# Designing a minibinder against a Sphingomonas I78 family peptidase inhibitor

Target sequence: MLWLLVLAAMPQEEVGPQEDAGVCAAGQAEVLVGERYRRGVPTRAKRLSGARTVRVMWPGQMVTMDFREDRINVRVDYRRRIVAVRCG

Starting binder, 72 residues: QPIPSEIEAYQKGDELYIIVGFRVPEDASDDEFDDIIDAAQEIARSMNPETYEIYESEDINYVFVELTYDLQ

In silico complex, binder last:
Amino acid sequence: MLWLLVLAAMPQEEVGPQEDAGVCAAGQAEVLVGERYRRGVPTRAKRLSGARTVRVMWPGQMVTMDFREDRINVRVDYRRRIVAVRCG
Amino acid sequence: QPIPSEIEAYQKGDELYIIVGFRVPEDASDDEFDDIIDAAQEIARSMNPETYEIYESEDINYVFVELTYDLQ
């Protein structure tokens, strides 16, 4: 019995297949586009993308051009609607 | 009208950063949250920074506004 999976692991919140924590994949997070920004959107974006961090980009905000493979970016327009989500 | 619960400032190189924090009650309604975001945006507008960022720190129930100024 090999519970190397036991993984010793870490039993906490397990829910579905465990992906590499922190590596961002935007595909499922695209369902957020078109929604109004509400409390908790950053948490949803991290969950849907697998990203470890999130950056919300507000209208008129200057953003760095650095790339982070573990970050999901959530862009919001003047009407507080989510208009894009993208890893970086 | 939401009121900031903390304000800090620090300088890094030629830039000054001001960070304003709003506590968000755990049971805040959508309207109360919107009021906090509106207040954060009004601070960013009225304090005229070179650039700004508004972000949630969900684990401590805060919304922060970070304002950046060029000291040159």

The site on this inhibitor combines a loop running through Tyr37, Arg38, Arg39 and Gly40 with nearby Pro42, Trp58, Gln61 and Arg80. The binder meets it with its first helix, its third strand and two loops. All structures and binding effects described here are computed, and none is measured. Changes always refer to binder positions.

## The helix and strand around Arg80 and Trp58

The first variant is D38Q/Y52E. Binder Asp38 forms a salt bridge with target Arg80, while Tyr52 lies against target Trp58 and hydrogen-bonds to the Pro59 backbone. D38Q/Y52E is likely a major setback, with no reliable bound arrangement emerging. Losing either the charge pair or the aromatic contact could be responsible.

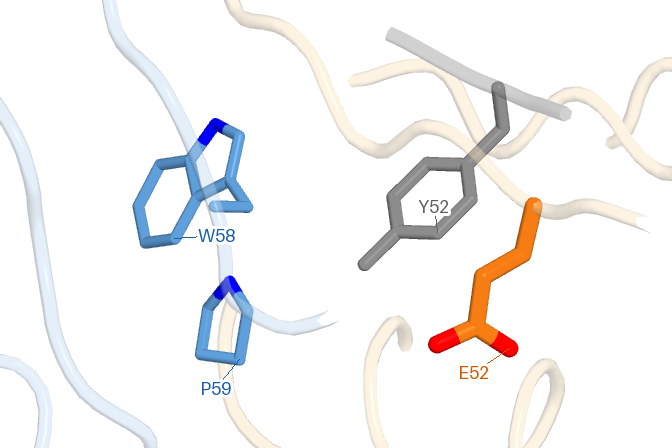
Y52E near target Trp58 and Pro59, with the old side chain gray, the new one orange and target residues blue. Each close-up shows one of several predicted models, with close polar atoms joined by dashes; the text follows the consensus of the predictions, so the two can differ.

D34K/Y52H replaces the same tyrosine along with Asp34, which pairs with target Arg36 and Arg80. This variant is expected to bind far less strongly than the running best, and the model cannot place it with confidence. Lysine facing two arginines is plausibly repelled, though the histidine may also contribute.

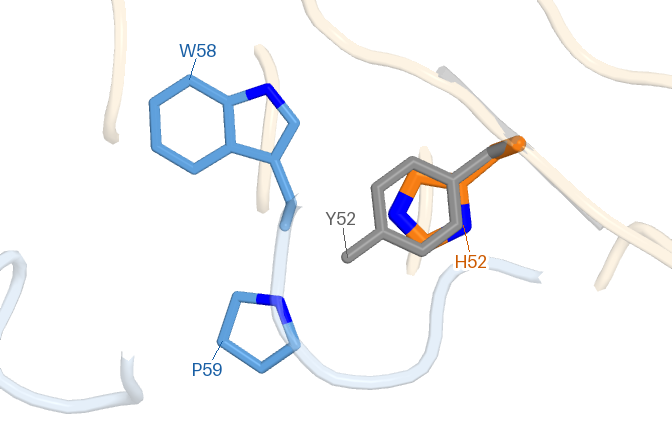
Y52H near target Trp58 and Pro59, with the variant laid onto the earlier design's pose.

Q41N/I60G shortens Gln41, which hydrogen-bonds to target Arg80, and strips the side chain from Ile60, a loop residue with no steady contact. Predicted engagement intensifies, making this the running best. The binder shifts: Asn41 rests against target Trp58, and the backbone at binder position 60 hydrogen-bonds to target Arg39. Glu56 also reaches Arg39, while binder Thr51, Glu58 and Asn61 lose contacts. Glycine may help the loop adjust, but neither change is tested alone.

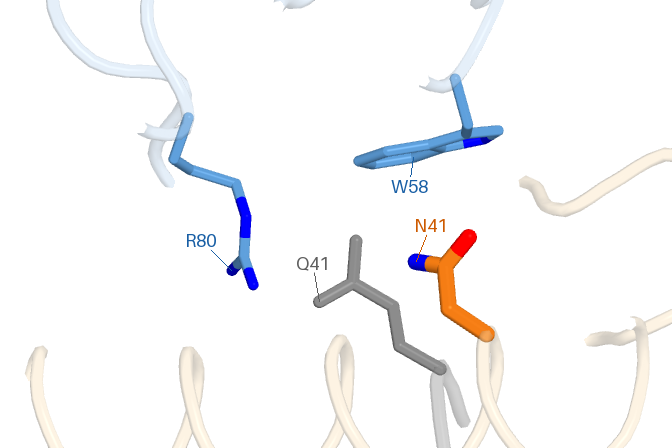
Q41N with target Trp58 and Arg80.

D34Q/N41Y neutralizes the aspartate between target Arg36 and Arg80 and enlarges the asparagine beside Trp58. The sequence containing it is predicted to bind more loosely. Gln34 still touches Arg36 and hydrogen-bonds to Arg80 and the target Tyr37 backbone, but Tyr41 only grazes target Pro59. The ring may fit poorly beside Trp58, and the lost salt bridges may add to the cost.

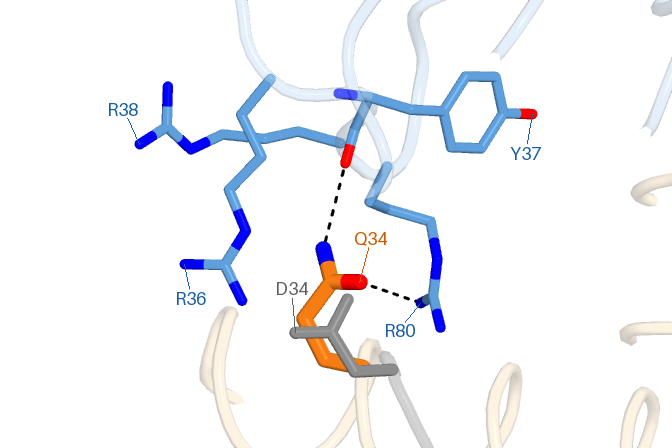
D34Q among target Arg36, Tyr37, Arg38 and Arg80.

## Contacts along the Arg39 loop

F33D/I37E puts acids at two hydrophobic helix positions. Binder Phe33 covers target Tyr37, Arg38 and Arg39, and Ile37 touches target Trp58 and Arg80. The pair is likely a severe setback, and no credible complex forms in the model. Despite the nearby arginines, this patch probably needs nonpolar surface against its rings and long side chains.

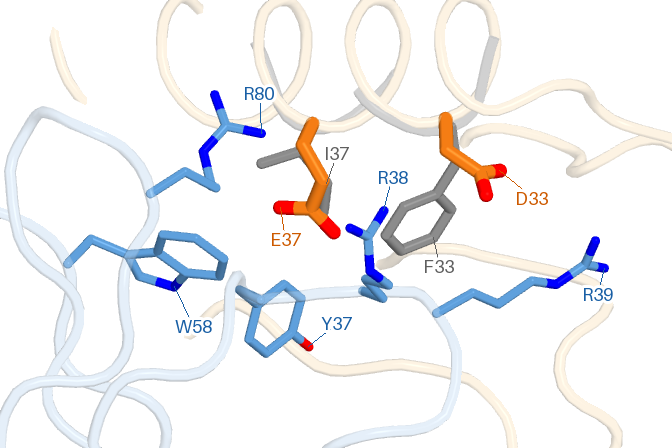
I37E and F33D, laid onto the earlier design's pose, with target Tyr37, Arg38, Arg39, Trp58 and Arg80.

V24L/N61I alters two loop residues at target Arg39: Val24 leans on it, and Asn61 just brushes it. This variant is predicted to bind less strongly than the running best. Leu24 keeps the contact and adds a backbone hydrogen bond, but Ile61 has no lasting partner, and Glu56 loses its hydrogen bond to target Tyr37. These small shifts do not clearly explain the decline.

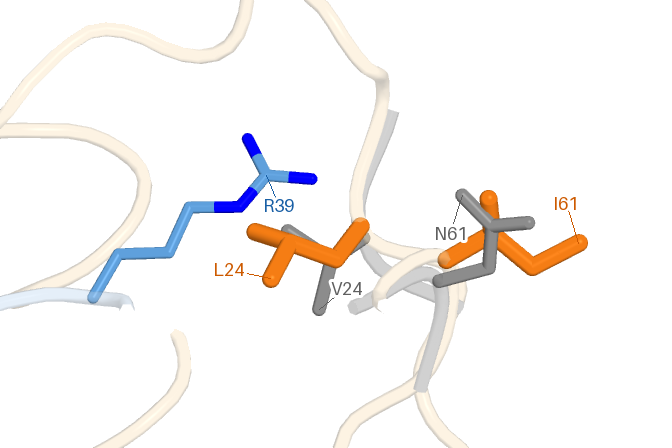
V24L and N61I around target Arg39.

D38A/E56D removes the binder Asp38 salt bridge to target Arg80 and shortens Glu56. That glutamate hydrogen-bonds to target Tyr37 and the Gly40 backbone and touches Arg39 and Pro42. Modelled engagement wanes sharply, leaving no dependable pose. Aspartate may be too short to reach these partners, though losing the salt bridge could be enough.

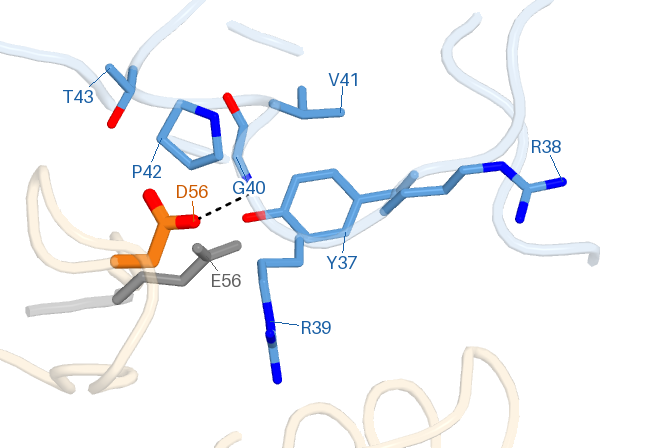
E56D beside the target stretch from Tyr37 to Thr43.

## The third strand and the helix face beside it

Y52F/E58D removes the hydroxyl of Tyr52, which now touches target Gln61 and bonds to it through its backbone. It also shortens binder Glu58, now paired with target Lys46. The sequence is predicted to bind about as tightly, so the running best stands. Phe52 keeps the backbone bond and contacts target Trp58, Gly60 and Gln61, while Asp58 has no steady partner. The hydroxyl and that salt bridge look dispensable, unless opposing effects cancel.

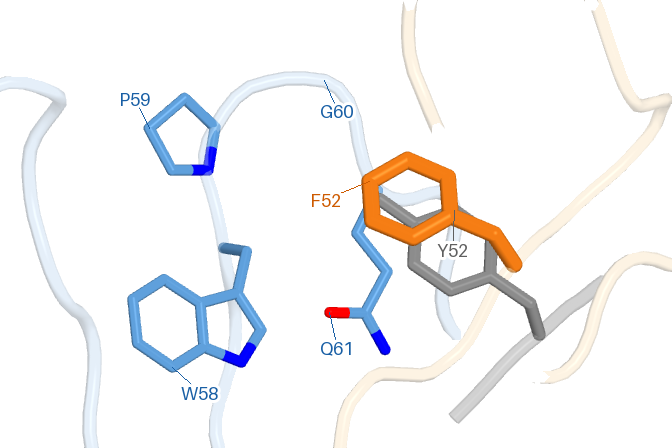
Y52F with target Trp58, Pro59, Gly60 and Gln61.

I19V/E53S trims Ile19, which makes no steady target contact, and Glu53, which skims target Val54, Arg55 and Gln61. This is likely an improvement, and it becomes the running best. Val19 remains off the interface and Ser53 only brushes Gln61, so the contacts do not account for the gain.

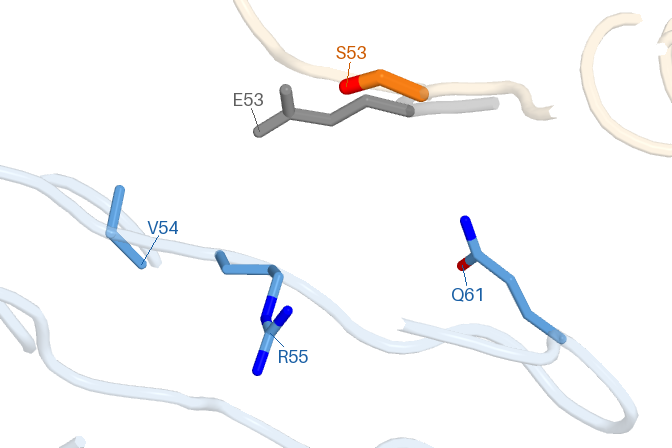
E53S near target Val54, Arg55 and Gln61.

N41L/S53E changes Asn41, by now only lightly touching target Trp58, and returns glutamate to position 53 near target Gln61. This variant is predicted to bind more strongly, and it is carried forward. Leu41 settles against Trp58 and Glu53 resumes its glancing contacts, although Ile54 loses its backbone bond to Trp58. Because position 53 merely reverts, leucine against the indole ring is the likelier source of the gain.

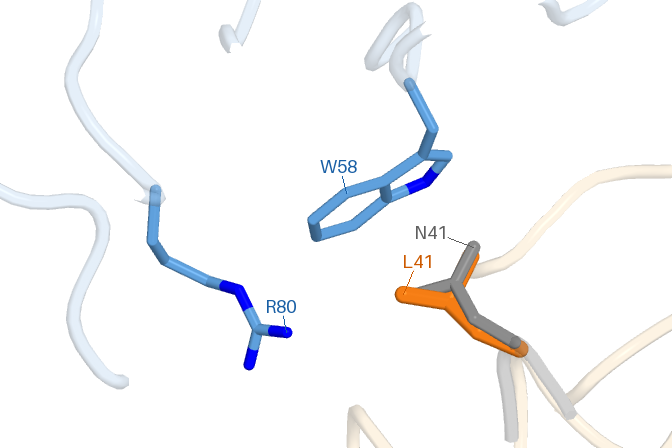
N41L with target Trp58 and Arg80.

## The loop before the helix, and the Trp58 patch

P25A/I43V replaces Pro25, whose backbone hydrogen-bonds to target Arg39, and Ile43, a helix residue without steady target contact. Predicted engagement is essentially unchanged, and neither change is kept. Ala25 makes the same bond, as suits an interaction that needs no side chain. The Val24 backbone bond to Arg39 and the Asp34 salt bridge to target Arg80 drop out at no evident cost.

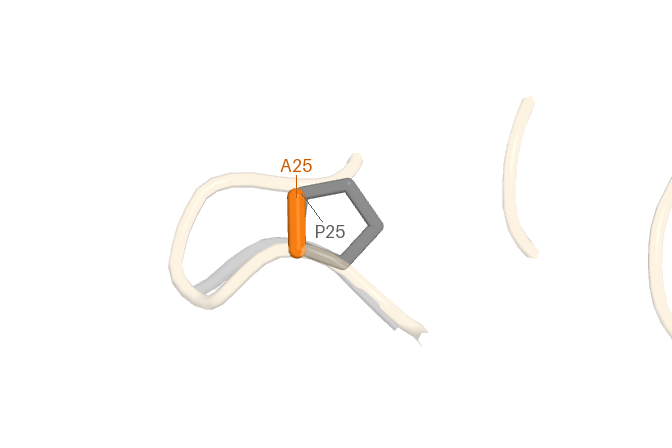
P25A, with no target residue close enough to be drawn.

L41D/I54V changes two residues that both sit against target Trp58. The resulting sequence is predicted to bind far more loosely, with no trustworthy placement on the target. A carboxylate beside the indole is probably costly, and the smaller valine may thin the packing further.

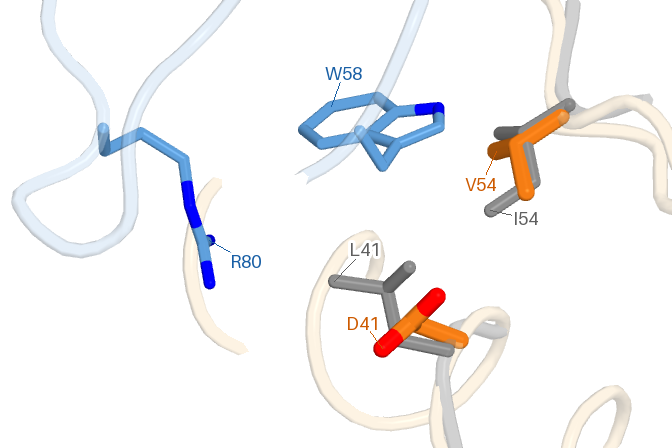
I54V and L41D, laid onto the earlier design's pose, with target Trp58 and Arg80.

I54V/E56L again trims the isoleucine at target Trp58, now with a change to Glu56, still bonded to target Tyr37 and Gly40. This is likely a large setback. Val54 keeps its Trp58 contact and gains a backbone bond. Leu56 touches Tyr37 and Pro42 but loses both hydrogen bonds, and binder Val24 and Phe33 no longer lie against target Arg39. Losing the glutamate is the more visible cause, although valine cannot be cleared.

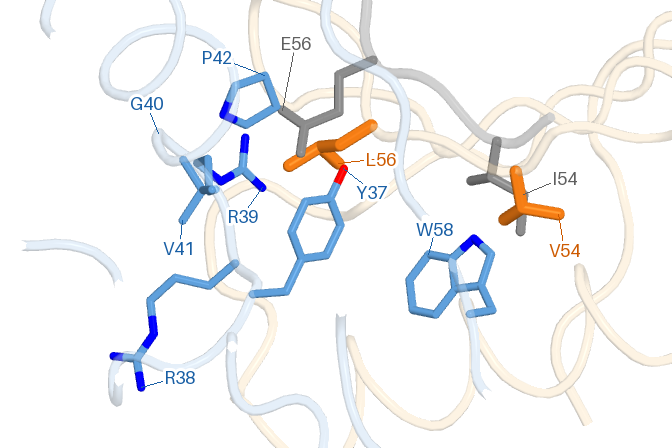
E56L and I54V with target Tyr37 through Pro42 and Trp58.

I7V/P25A combines a change at Ile7, away from the interface, with another replacement of the proline bonded to target Arg39. This variant is expected to bind about as strongly as the running best, which stays. Val7 has no steady contact and Ala25 again preserves the backbone bond, suggesting that the proline ring matters little.

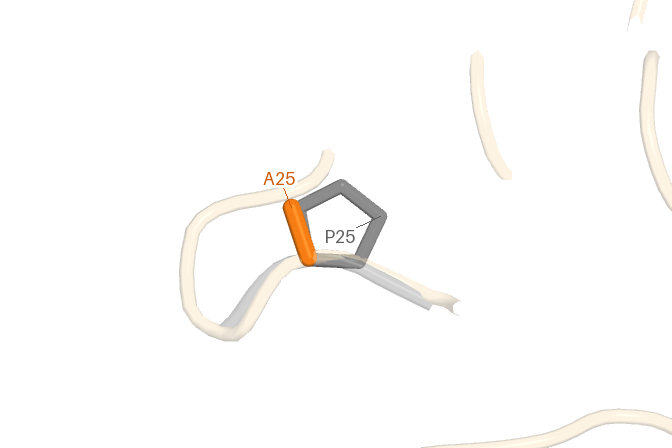
P25A, with no target residue near enough to show.

## Around Tyr37

D34M/G60Q replaces the aspartate paired with target Arg36 and Arg80, and the binder glycine whose backbone bonds to target Arg39. Computed engagement intensifies, and this becomes the running best. Met34 lies against target Tyr37 and Arg80, while Gln60 keeps the backbone bond. The Val24 backbone bond, the Ile37 contact with Arg80 and the Glu56 bond to Tyr37 are lost. Nonpolar packing may suit position 34 better than charge or glutamine's amide, though Gln60 could share the credit.

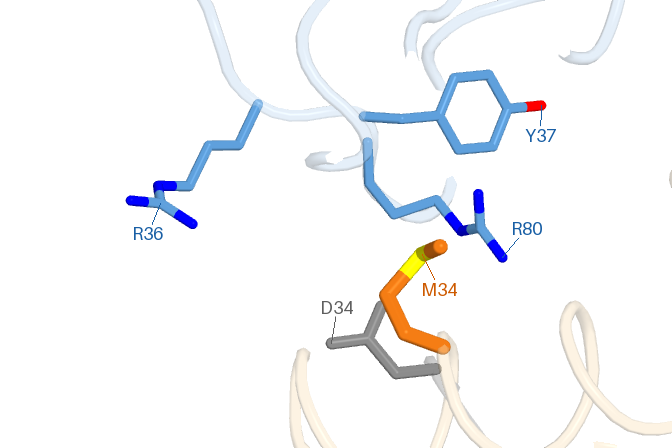
D34M with target Arg36, Tyr37 and Arg80.

F33Y/E56Q adds a hydroxyl to the ring covering target Tyr37, Arg38 and Arg39, and neutralizes Glu56, which bonds to the target Gly40 backbone and touches Pro42. The sequence is predicted to bind much more loosely. The pose shifts, with Tyr33 keeping its contacts and hydrogen-bonding to Tyr37, and Gln56 bonding to the Arg39 backbone instead of Gly40. Every variant replacing Glu56 fares badly, suggesting that both its length and charge matter, but each carries a second change.

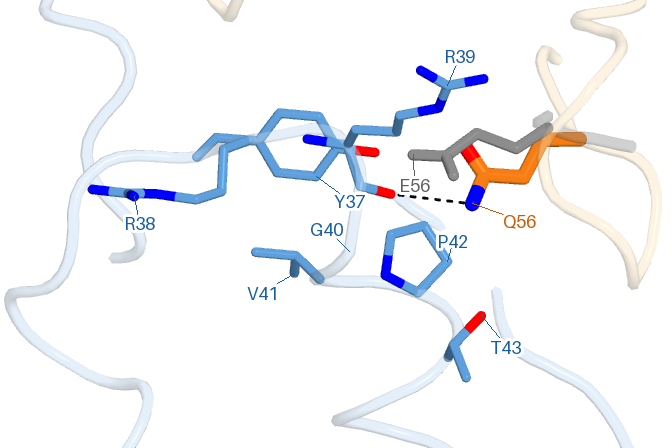
E56Q beside target Tyr37 through Thr43.

## What the target asks of a binder

The best design overall is the D34M/G60Q variant: QPIPSEIEAYQKGDELYIVVGFRVPEDASDDEFMDIIDAALEIARSMNPETYEIYESEDQNYVFVELTYDLQ

It differs from the start by I19V/D34M/Q41L/I60Q and is predicted to bind far better, with a confidently modelled interface.

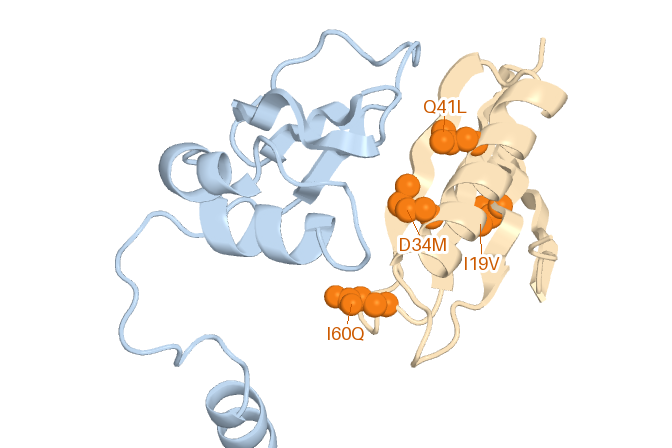
The final complex, with the target pale blue, the binder pale orange and side chains that differ from the start as orange spheres.

The predictions favor a hydrophobic binder face over target Tyr37 and Trp58, built from Phe33, Met34, Ile37, Leu41 and Ile54. Position 52, beside target Gln61, accepts tyrosine or phenylalanine. Two acids appear worth keeping: Asp38 for its salt bridge to target Arg80, and Glu56 for its hydrogen bond to the target Gly40 backbone. Binder Asp30 adds a salt bridge to target Arg38. Target Arg39 is held largely by backbone bonds from binder positions 25, 26 and 60, and both 25 and 60 allow some freedom of side chain.

The predictions disfavor acids at binder positions 33, 37, 41 and 52, lysine at 34, tyrosine at 41, and replacement of Asp38 or Glu56. These preferences come from paired changes, so each is an inference about its position.